The surface this nanobody covered was a helical face of a WXG100 family type VII secretion target from Bacillota, with hydrophobic side chains set among polar and charged ones. Structures and outcomes alike were computed, so every binding effect here is a prediction, not a measurement.

Target: MAQIQISSEDVMAYSKQVDAYANEIRTVFNEIESRMYYVESIWQSPASKHFMEEFQTLNPAMMSYLDTLARFSTYLHQTANLYQENEQCLMSHE

Starting nanobody: QVQLVESGGGLVQAGGSLRLSCAASRRGFFFDAMAWFRQAPGKEREFVAKIEITRKITTYGDSVKGRFTISRDNAEYLVYLQMDSLKPEDTAVYYCAARVNYSYDNSEEEYDYWGQGTQVTVSS

Folding the sequences together gives this model.
């Protein structure tokens, strides 16, 4: 078997780390949107409107990506509970 | 920069219904959750309902559970609060709030954006 040993606490920590990354992604995307919105507000042209519309086409993809991260975090959380149960079982067979 | 705007408040008789709406001023801004809080005169603001946008989980305060329903438009950060079987005790200013970062907490401190509020008055 591989040399990697993972505890339920480690898996729970990974779950929380995924949540933190999702929060960072949300923050960065919102900052980009705010900058794009500012540029459009002061440079009202067909070009700036087109770029803003193109940027907004990314919203469904970003929502899907964030949903995937939330599902992975939930999976890791549930997996940590299973590992804790398995760790208790293995210790009882010693 | 991003503003939340509530609408749908008003006067209603006890046992009646109202539907509140909350819209963000910009549709491209991502929130993790949107929520409703309310404040009656002389009381502290209390949590009413939350919808987690990414996880699609709803949470309700004990005093409104089974009577209120929070929902959202799938394509927009537009949130509704359907209030049924209204009681005089539900009379309050209702505030829409939103947060960017995921949290298990329902405290006011976790919400980054707040609306100006809409008055709901339930007469006996």
């Amino acid at each position: 078997m591989a040399q990697i040993q993972i505890s339920s606490e480690d898996v729970m920590a990974y779950s929380k780390q995924v949540d933190a990354y999702a929060n960072e992604i949300r923050t960065v995307f919102n900052e980009i949107e705010s900058r794009m919105y500012y540029v459009e507000s002061i440079w009202q042209s067909p070009a700036s409107k087109h770029f803003m519309e193109e940027f907004q086409t990314l919203n469904p993809a970003m929502m899907s990506y964030l949903d995937t991260l939330a599902r992975f975090s939930t999976y890791l959380h549930q997996t940590a509970n299973l590992y804790q149960e398995n760790e208790q079982c293995l210790m009882s067979h010693e | 920069q991003v503003q939340l705007v509530e609408s749908g408040g008003g006067l209603v008789q006890a046992g009646g219904s109202l539907r509140l709406s909350c819209a963000a001023s910009r549709r491209g801004f991502f929130f993790d959750a949107m929520a409703w809080f309310r404040q009656a005169p002389g009381k502290e603001r209390e949590f009413v309902a939350k919808i987690e946008i990414t996880r699609k989980i709803t949470t309700y305060g004990d005093s409104v559970k089974g009577r209120f329903t929070i929902s959202r438009d799938n394509a927009e950060y537009l949130v509704y609060l359907q209030m049924d079987s209204l009681k005089p005790e539900d009379t309050a200013v209702y505030y829409c709030a939103a947060r960017v970062n995921y949290s298990y907490d329902n405290s006011e401190e976790e919400y980054d954006y707040w609306g100006q509020g809409t008055q709901v008055t339930v007469s006996s």

Numbering runs sequentially along each chain, not by an antibody scheme. Initially, CDR1 lay across the target from R26 to Y37 and reached its N59, M62 and M63. CDR2 met target D19, L66, D67 and A70, while CDR3 met target D19, N23 and R26.

## Mutant 1: position 30

F to L at position 30 in CDR1 improved predicted binding and became the working design. Leucine kept the packing on target R26, F29 and M63 and the backbone hydrogen bond to target N30, but gave up target N59 and M62. It may have fitted this largely hydrophobic patch more comfortably, though the contacts alone did not explain the gain.

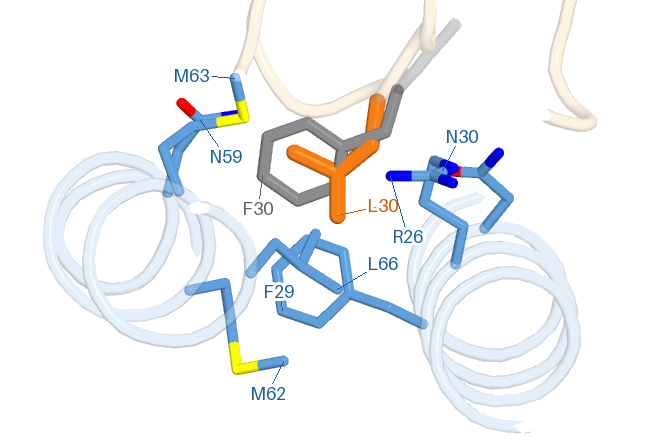
F to L at position 30 near target R26, F29 and M63, with the old side chain gray, the new one orange and target residues blue. These views use one predicted model apiece and draw its polar contacts as dashes; the text goes by what most predictions agree on, which may be fewer bonds.

## Mutant 2: position 29

With F to Q at position 29 in CDR1, binding probably stayed unchanged, so the mutation was not kept. Phenylalanine had packed on target N30. Glutamine did too, adding hydrogen bonds to target N30, E33 and S34, which perhaps only repaid the cost of shedding water.

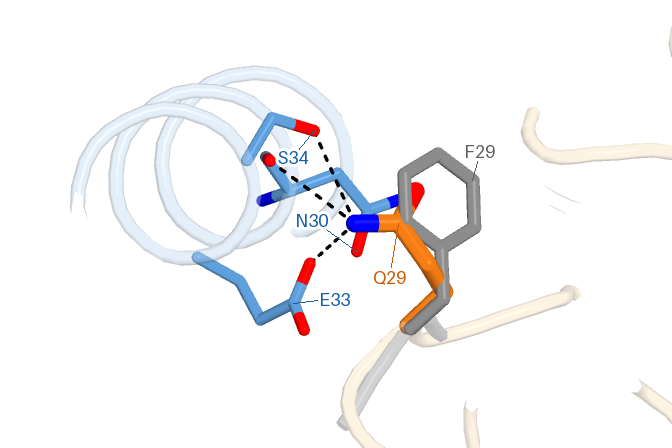
F to Q at position 29, with target N30, E33 and S34.

## Mutant 3: positions 27 and 32

R to G at position 27 plus D to N at position 32, both in CDR1, came out as probably looser than the working design. Position 27 only grazed the target with either residue. Neutral N32 still packed on target R26 but lost the aspartate's salt bridge to it. That was a plausible cause, though glycine could also have loosened the loop.

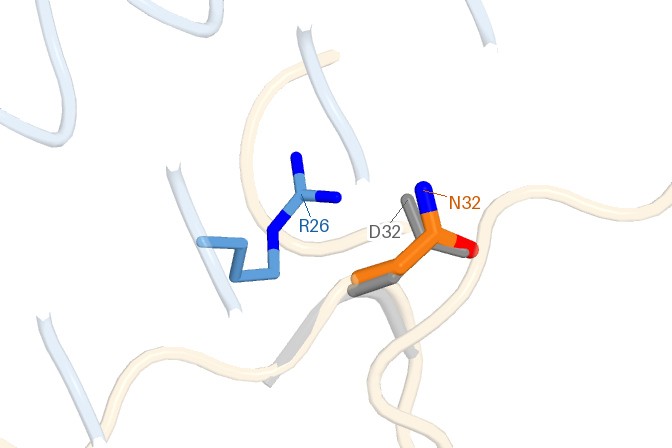
D to N at position 32, with target R26.

## Mutant 4: position 30

L to H at position 30 severely impaired predicted binding. No reliable docked structure emerged, so there were no new contacts to inspect. The polar ring was presumably a poor match for target F29 and M63, where leucine had packed.

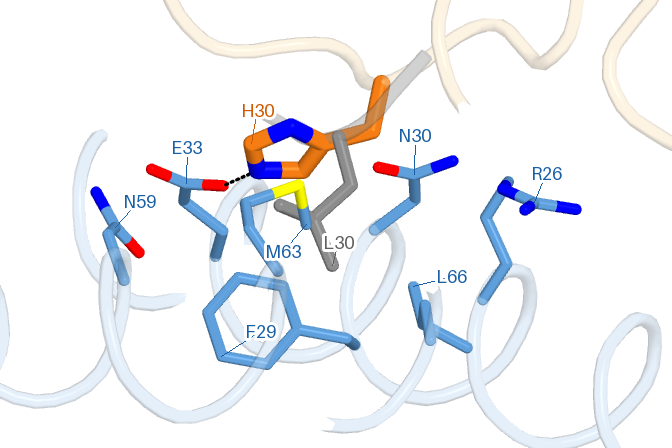
L to H at position 30, with target R26, F29, N30 and M63.

## Mutant 5: position 29

For F to P at position 29, binding probably deteriorated sharply, and the nanobody could not be placed with confidence. Beyond removing the ring that lay on target N30, proline restricts the backbone and may have distorted CDR1 right beside L30.

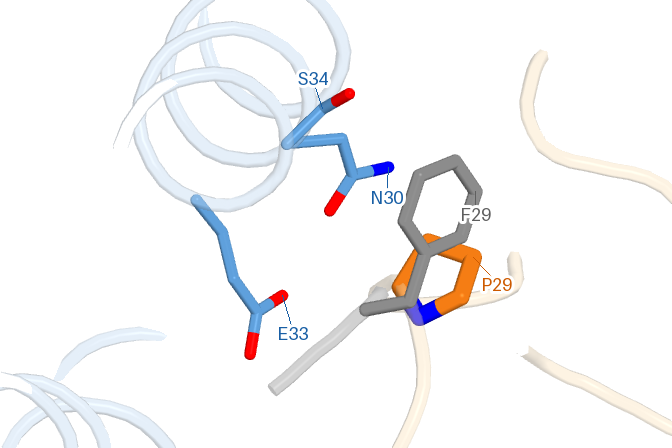
F to P at position 29, with target N30, E33 and S34.

## Mutant 6: position 30

L to A at position 30 was predicted to bind more loosely than the working design. Alanine retained target R26 and F29 and the backbone bond to target N30, but no longer reached target M63. A methyl group seemed too small for this patch.

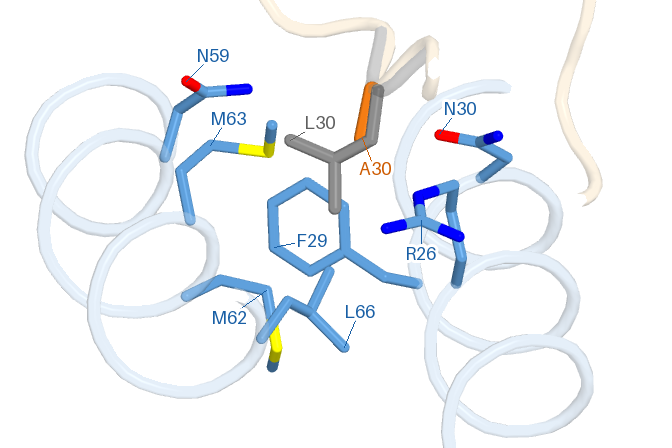
L to A at position 30, with target R26, F29, N30 and M63.

## Mutant 7: position 55

R to N at position 55 in CDR2 weakened modelled binding. Arginine had formed a salt bridge with target D19 and packed on target A70. Asparagine merely brushed target D67, apparently lacking the reach and charge to replace it.

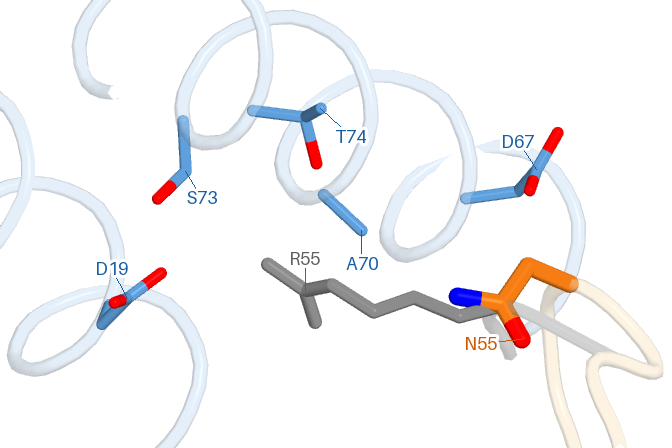
R to N at position 55, with target D19, D67 and A70.

## Mutant 8: positions 53 and 55

With I to F at position 53 and R to Y at position 55, both in CDR2, binding probably declined. Isoleucine had packed on target M63, whereas phenylalanine found no stable contact. Tyrosine replaced the salt bridge to target D19 with a hydrogen bond, and binder V100 stopped packing on target R26. Either mutation could have been responsible.

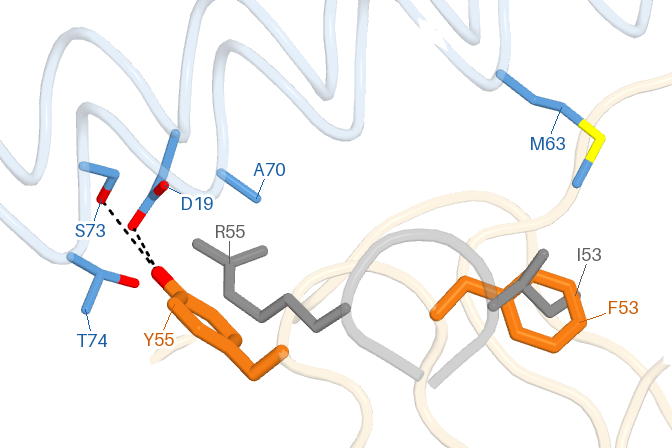
I to F at position 53 and R to Y at position 55, with target D19, M63 and A70.

## Mutant 9: position 54

T to N at position 54 in CDR2 was probably tighter, and it joined L30 in the working design. Threonine had made only glancing contacts in the preceding working design. Asparagine hydrogen-bonded to target R26 and D67 and packed on target L66, while binder K56 gained a salt bridge to target D67. An amide both donates and accepts hydrogen bonds, which likely suited a spot between opposite charges.

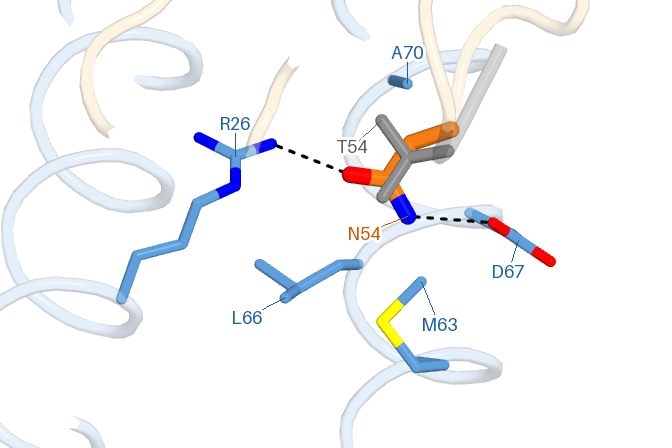
T to N at position 54, with target R26, L66 and D67.

## Mutant 10: position 104

Y to H at position 104 in CDR3 left predicted binding unaltered and was not adopted. Tyrosine had packed on target H77, which histidine hardly reached, suggesting that this contact contributed little.

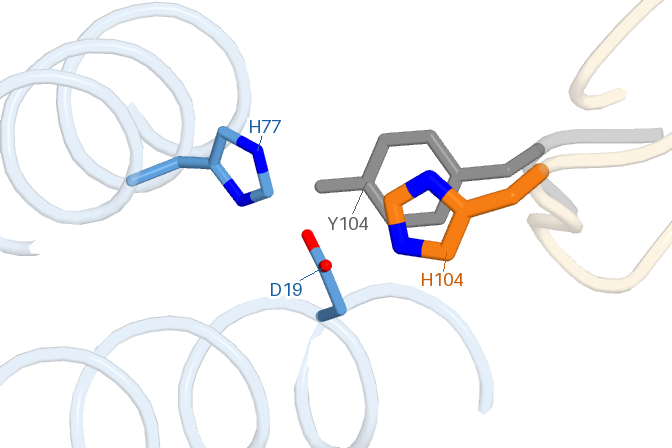
Y to H at position 104, with target D19 and H77.

## Mutant 11: position 30

For L to T at position 30, binding probably worsened. Threonine kept target F29 and M63 and added a side-chain hydrogen bond to target N30, but lost leucine's packing on target R26 and M62. Polar bonding seemed a poor substitute for hydrophobic bulk here.

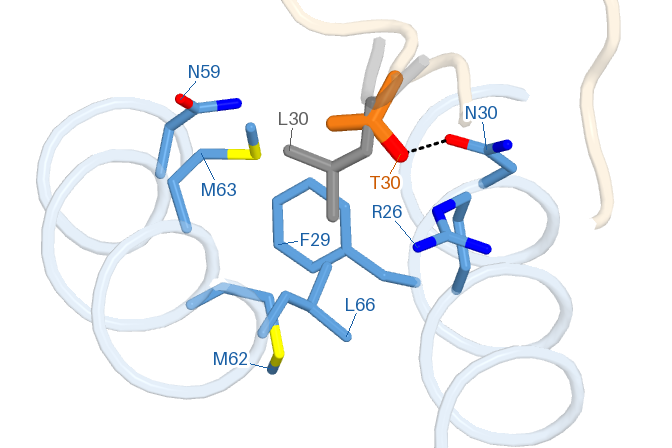
L to T at position 30, with target R26, F29, N30, M62 and M63.

## Mutant 12: position 30

L to F at position 30 was probably indistinguishable from the working design, so leucine stayed. The restored ring made leucine's contacts and also reached target N59 and L66. Leucine's earlier advantage did not reappear with N54 present, suggesting that either large hydrophobe could serve.

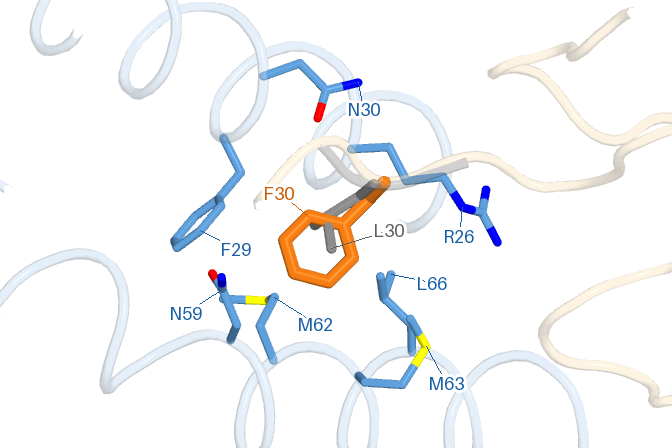
L to F at position 30, with target F29, N59, M62, M63 and L66.

## Mutant 13: position 29

F to K at position 29 made no clear difference to modelled binding and was dropped. Lysine kept the packing on target N30 and gained a salt bridge to target E33 and hydrogen bonds to target N30 and S34. However, binder R26 lost its packing on that E33 and its bond to that S34, so the neighbors may simply have traded partners.

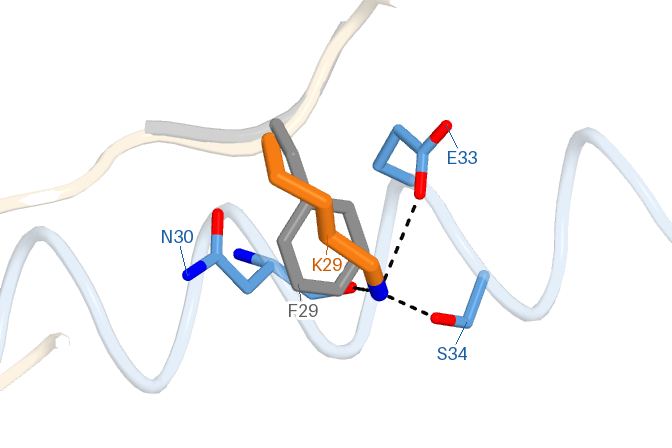
F to K at position 29, with target N30, E33 and S34.

## Mutant 14: positions 26 and 31

With R to K at position 26 and F to W at position 31, both in CDR1, binding probably improved, and both entered the working design. Lysine kept the packing on target Y37 but lost arginine's salt bridge to target E33 and hydrogen bond to target S34. Tryptophan, like phenylalanine, only skimmed the target.

Nearby, the backbones of binder R27 and G28 gained hydrogen bonds to target Y37 and N59 respectively, and binder F29 gained packing on target S34. The loop may have settled better, but neither mutation could be credited alone.

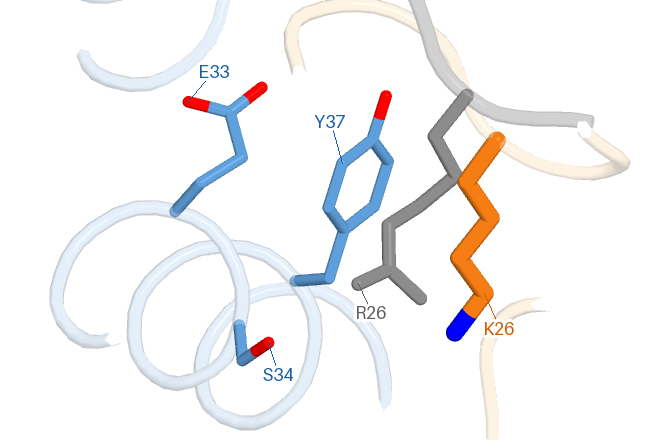
R to K at position 26, with target E33, S34 and Y37.

## Mutant 15: positions 26 and 102

K to M at position 26 plus Y to T at position 102 in CDR3 probably matched the working design, and neither was kept. Methionine packed on target S34 as well as Y37. Threonine preserved tyrosine's contacts with target D19 and N23 and added a hydrogen bond to the latter. Binder F29 lost packing and binder R55 lost its salt bridge, so gains and losses may have cancelled.

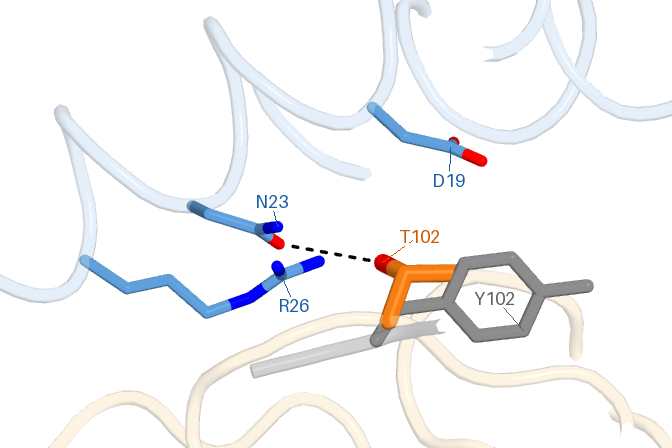
Y to T at position 102, with target D19, N23 and R26.

## Mutant 16: positions 29 and 54

F to P at position 29 with N to G at position 54 greatly impaired predicted binding, leaving no trustworthy complex. Binder F29 had by now covered target N30, E33, S34 and Y37, and binder N54 had linked target R26 and D67. Proline alone had been similarly disruptive earlier, so glycine's share was unknown.

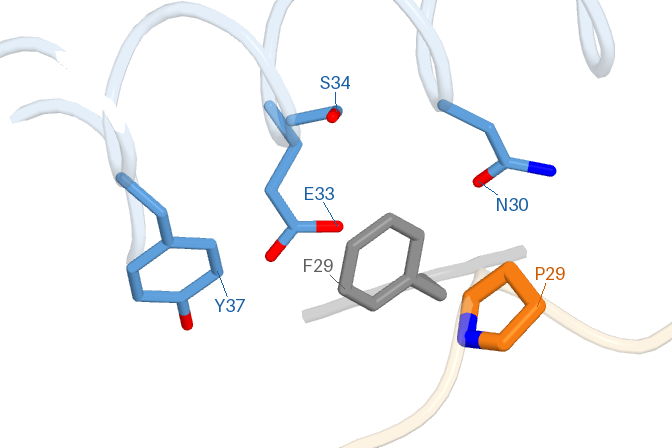
F to P at position 29, with target N30, E33, S34 and Y37.

## Mutant 17: position 26

For K to H at position 26, binding probably held steady, and lysine was retained. Histidine kept target Y37 and added packing and a hydrogen bond with target E33. Possibly offsetting this, binder R27 lost its backbone bond to target Y37, and binder F29 came off target S34 and Y37.

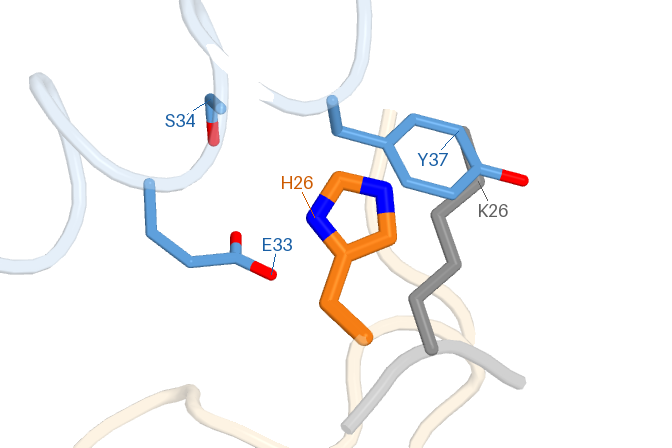
K to H at position 26, with target E33, S34 and Y37.

## Mutant 18: position 26

K to F at position 26 was predicted to bind about as well as the working design and was not adopted. The ring kept target Y37 and added target S34, while binder F29 lost both. Again, the neighbors appeared to share one surface.

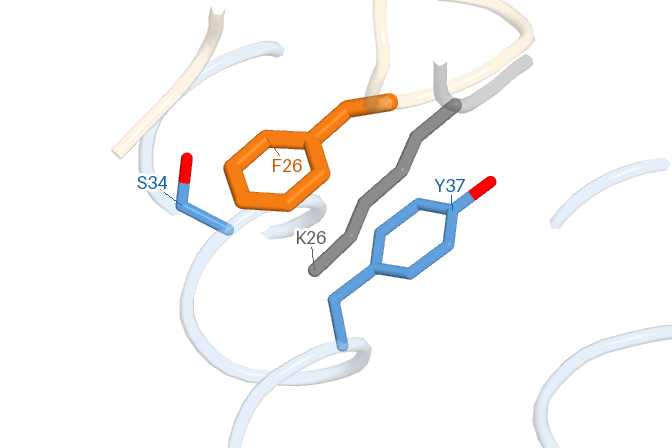
K to F at position 26, with target S34 and Y37.

## What the predictions favored

The best design was mutant 14, carrying R to K at position 26, F to L at position 30, F to W at position 31 and T to N at position 54. Its interface was modelled with confidence, and its predicted binding was far better than the starting nanobody's.

Final nanobody: QVQLVESGGGLVQAGGSLRLSCAASKRGFLWDAMAWFRQAPGKEREFVAKIEINRKITTYGDSVKGRFTISRDNAEYLVYLQMDSLKPEDTAVYYCAARVNYSYDNSEEEYDYWGQGTQVTVSS

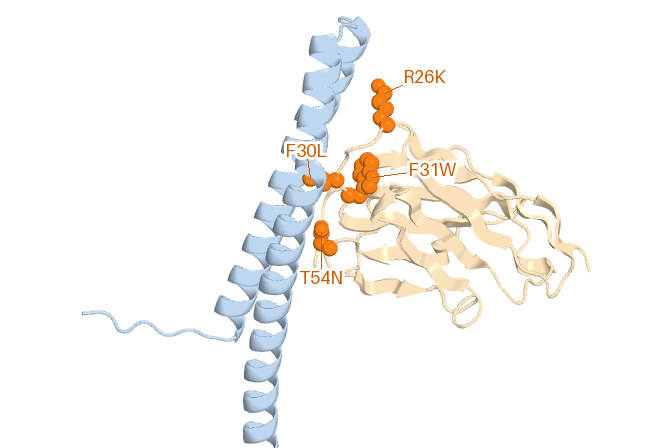
The whole final complex, with the target pale blue, the binder pale orange and side chains that differ from the start as orange spheres.

The predictions favored a large hydrophobe, L or F, at binder position 30 against target F29 and M63, and asparagine at position 54 between target R26 and D67. They also supported keeping binder R55 near target D19 and, less certainly, binder D32 against target R26. In the final model, binder K56 paired with target D67, and CDR3 used backbone hydrogen bonds to target N23 and R26.

The edge around target E33, S34 and Y37 was more permissive. Binder position 26 accepted varied side chains that packed on target Y37, and position 29 accepted F, Q or K. Extra polar bonds there brought no predicted gain. The changes to avoid, by these predictions, were proline at position 29, small or polar residues at position 30, and a short, neutral replacement for arginine at position 55.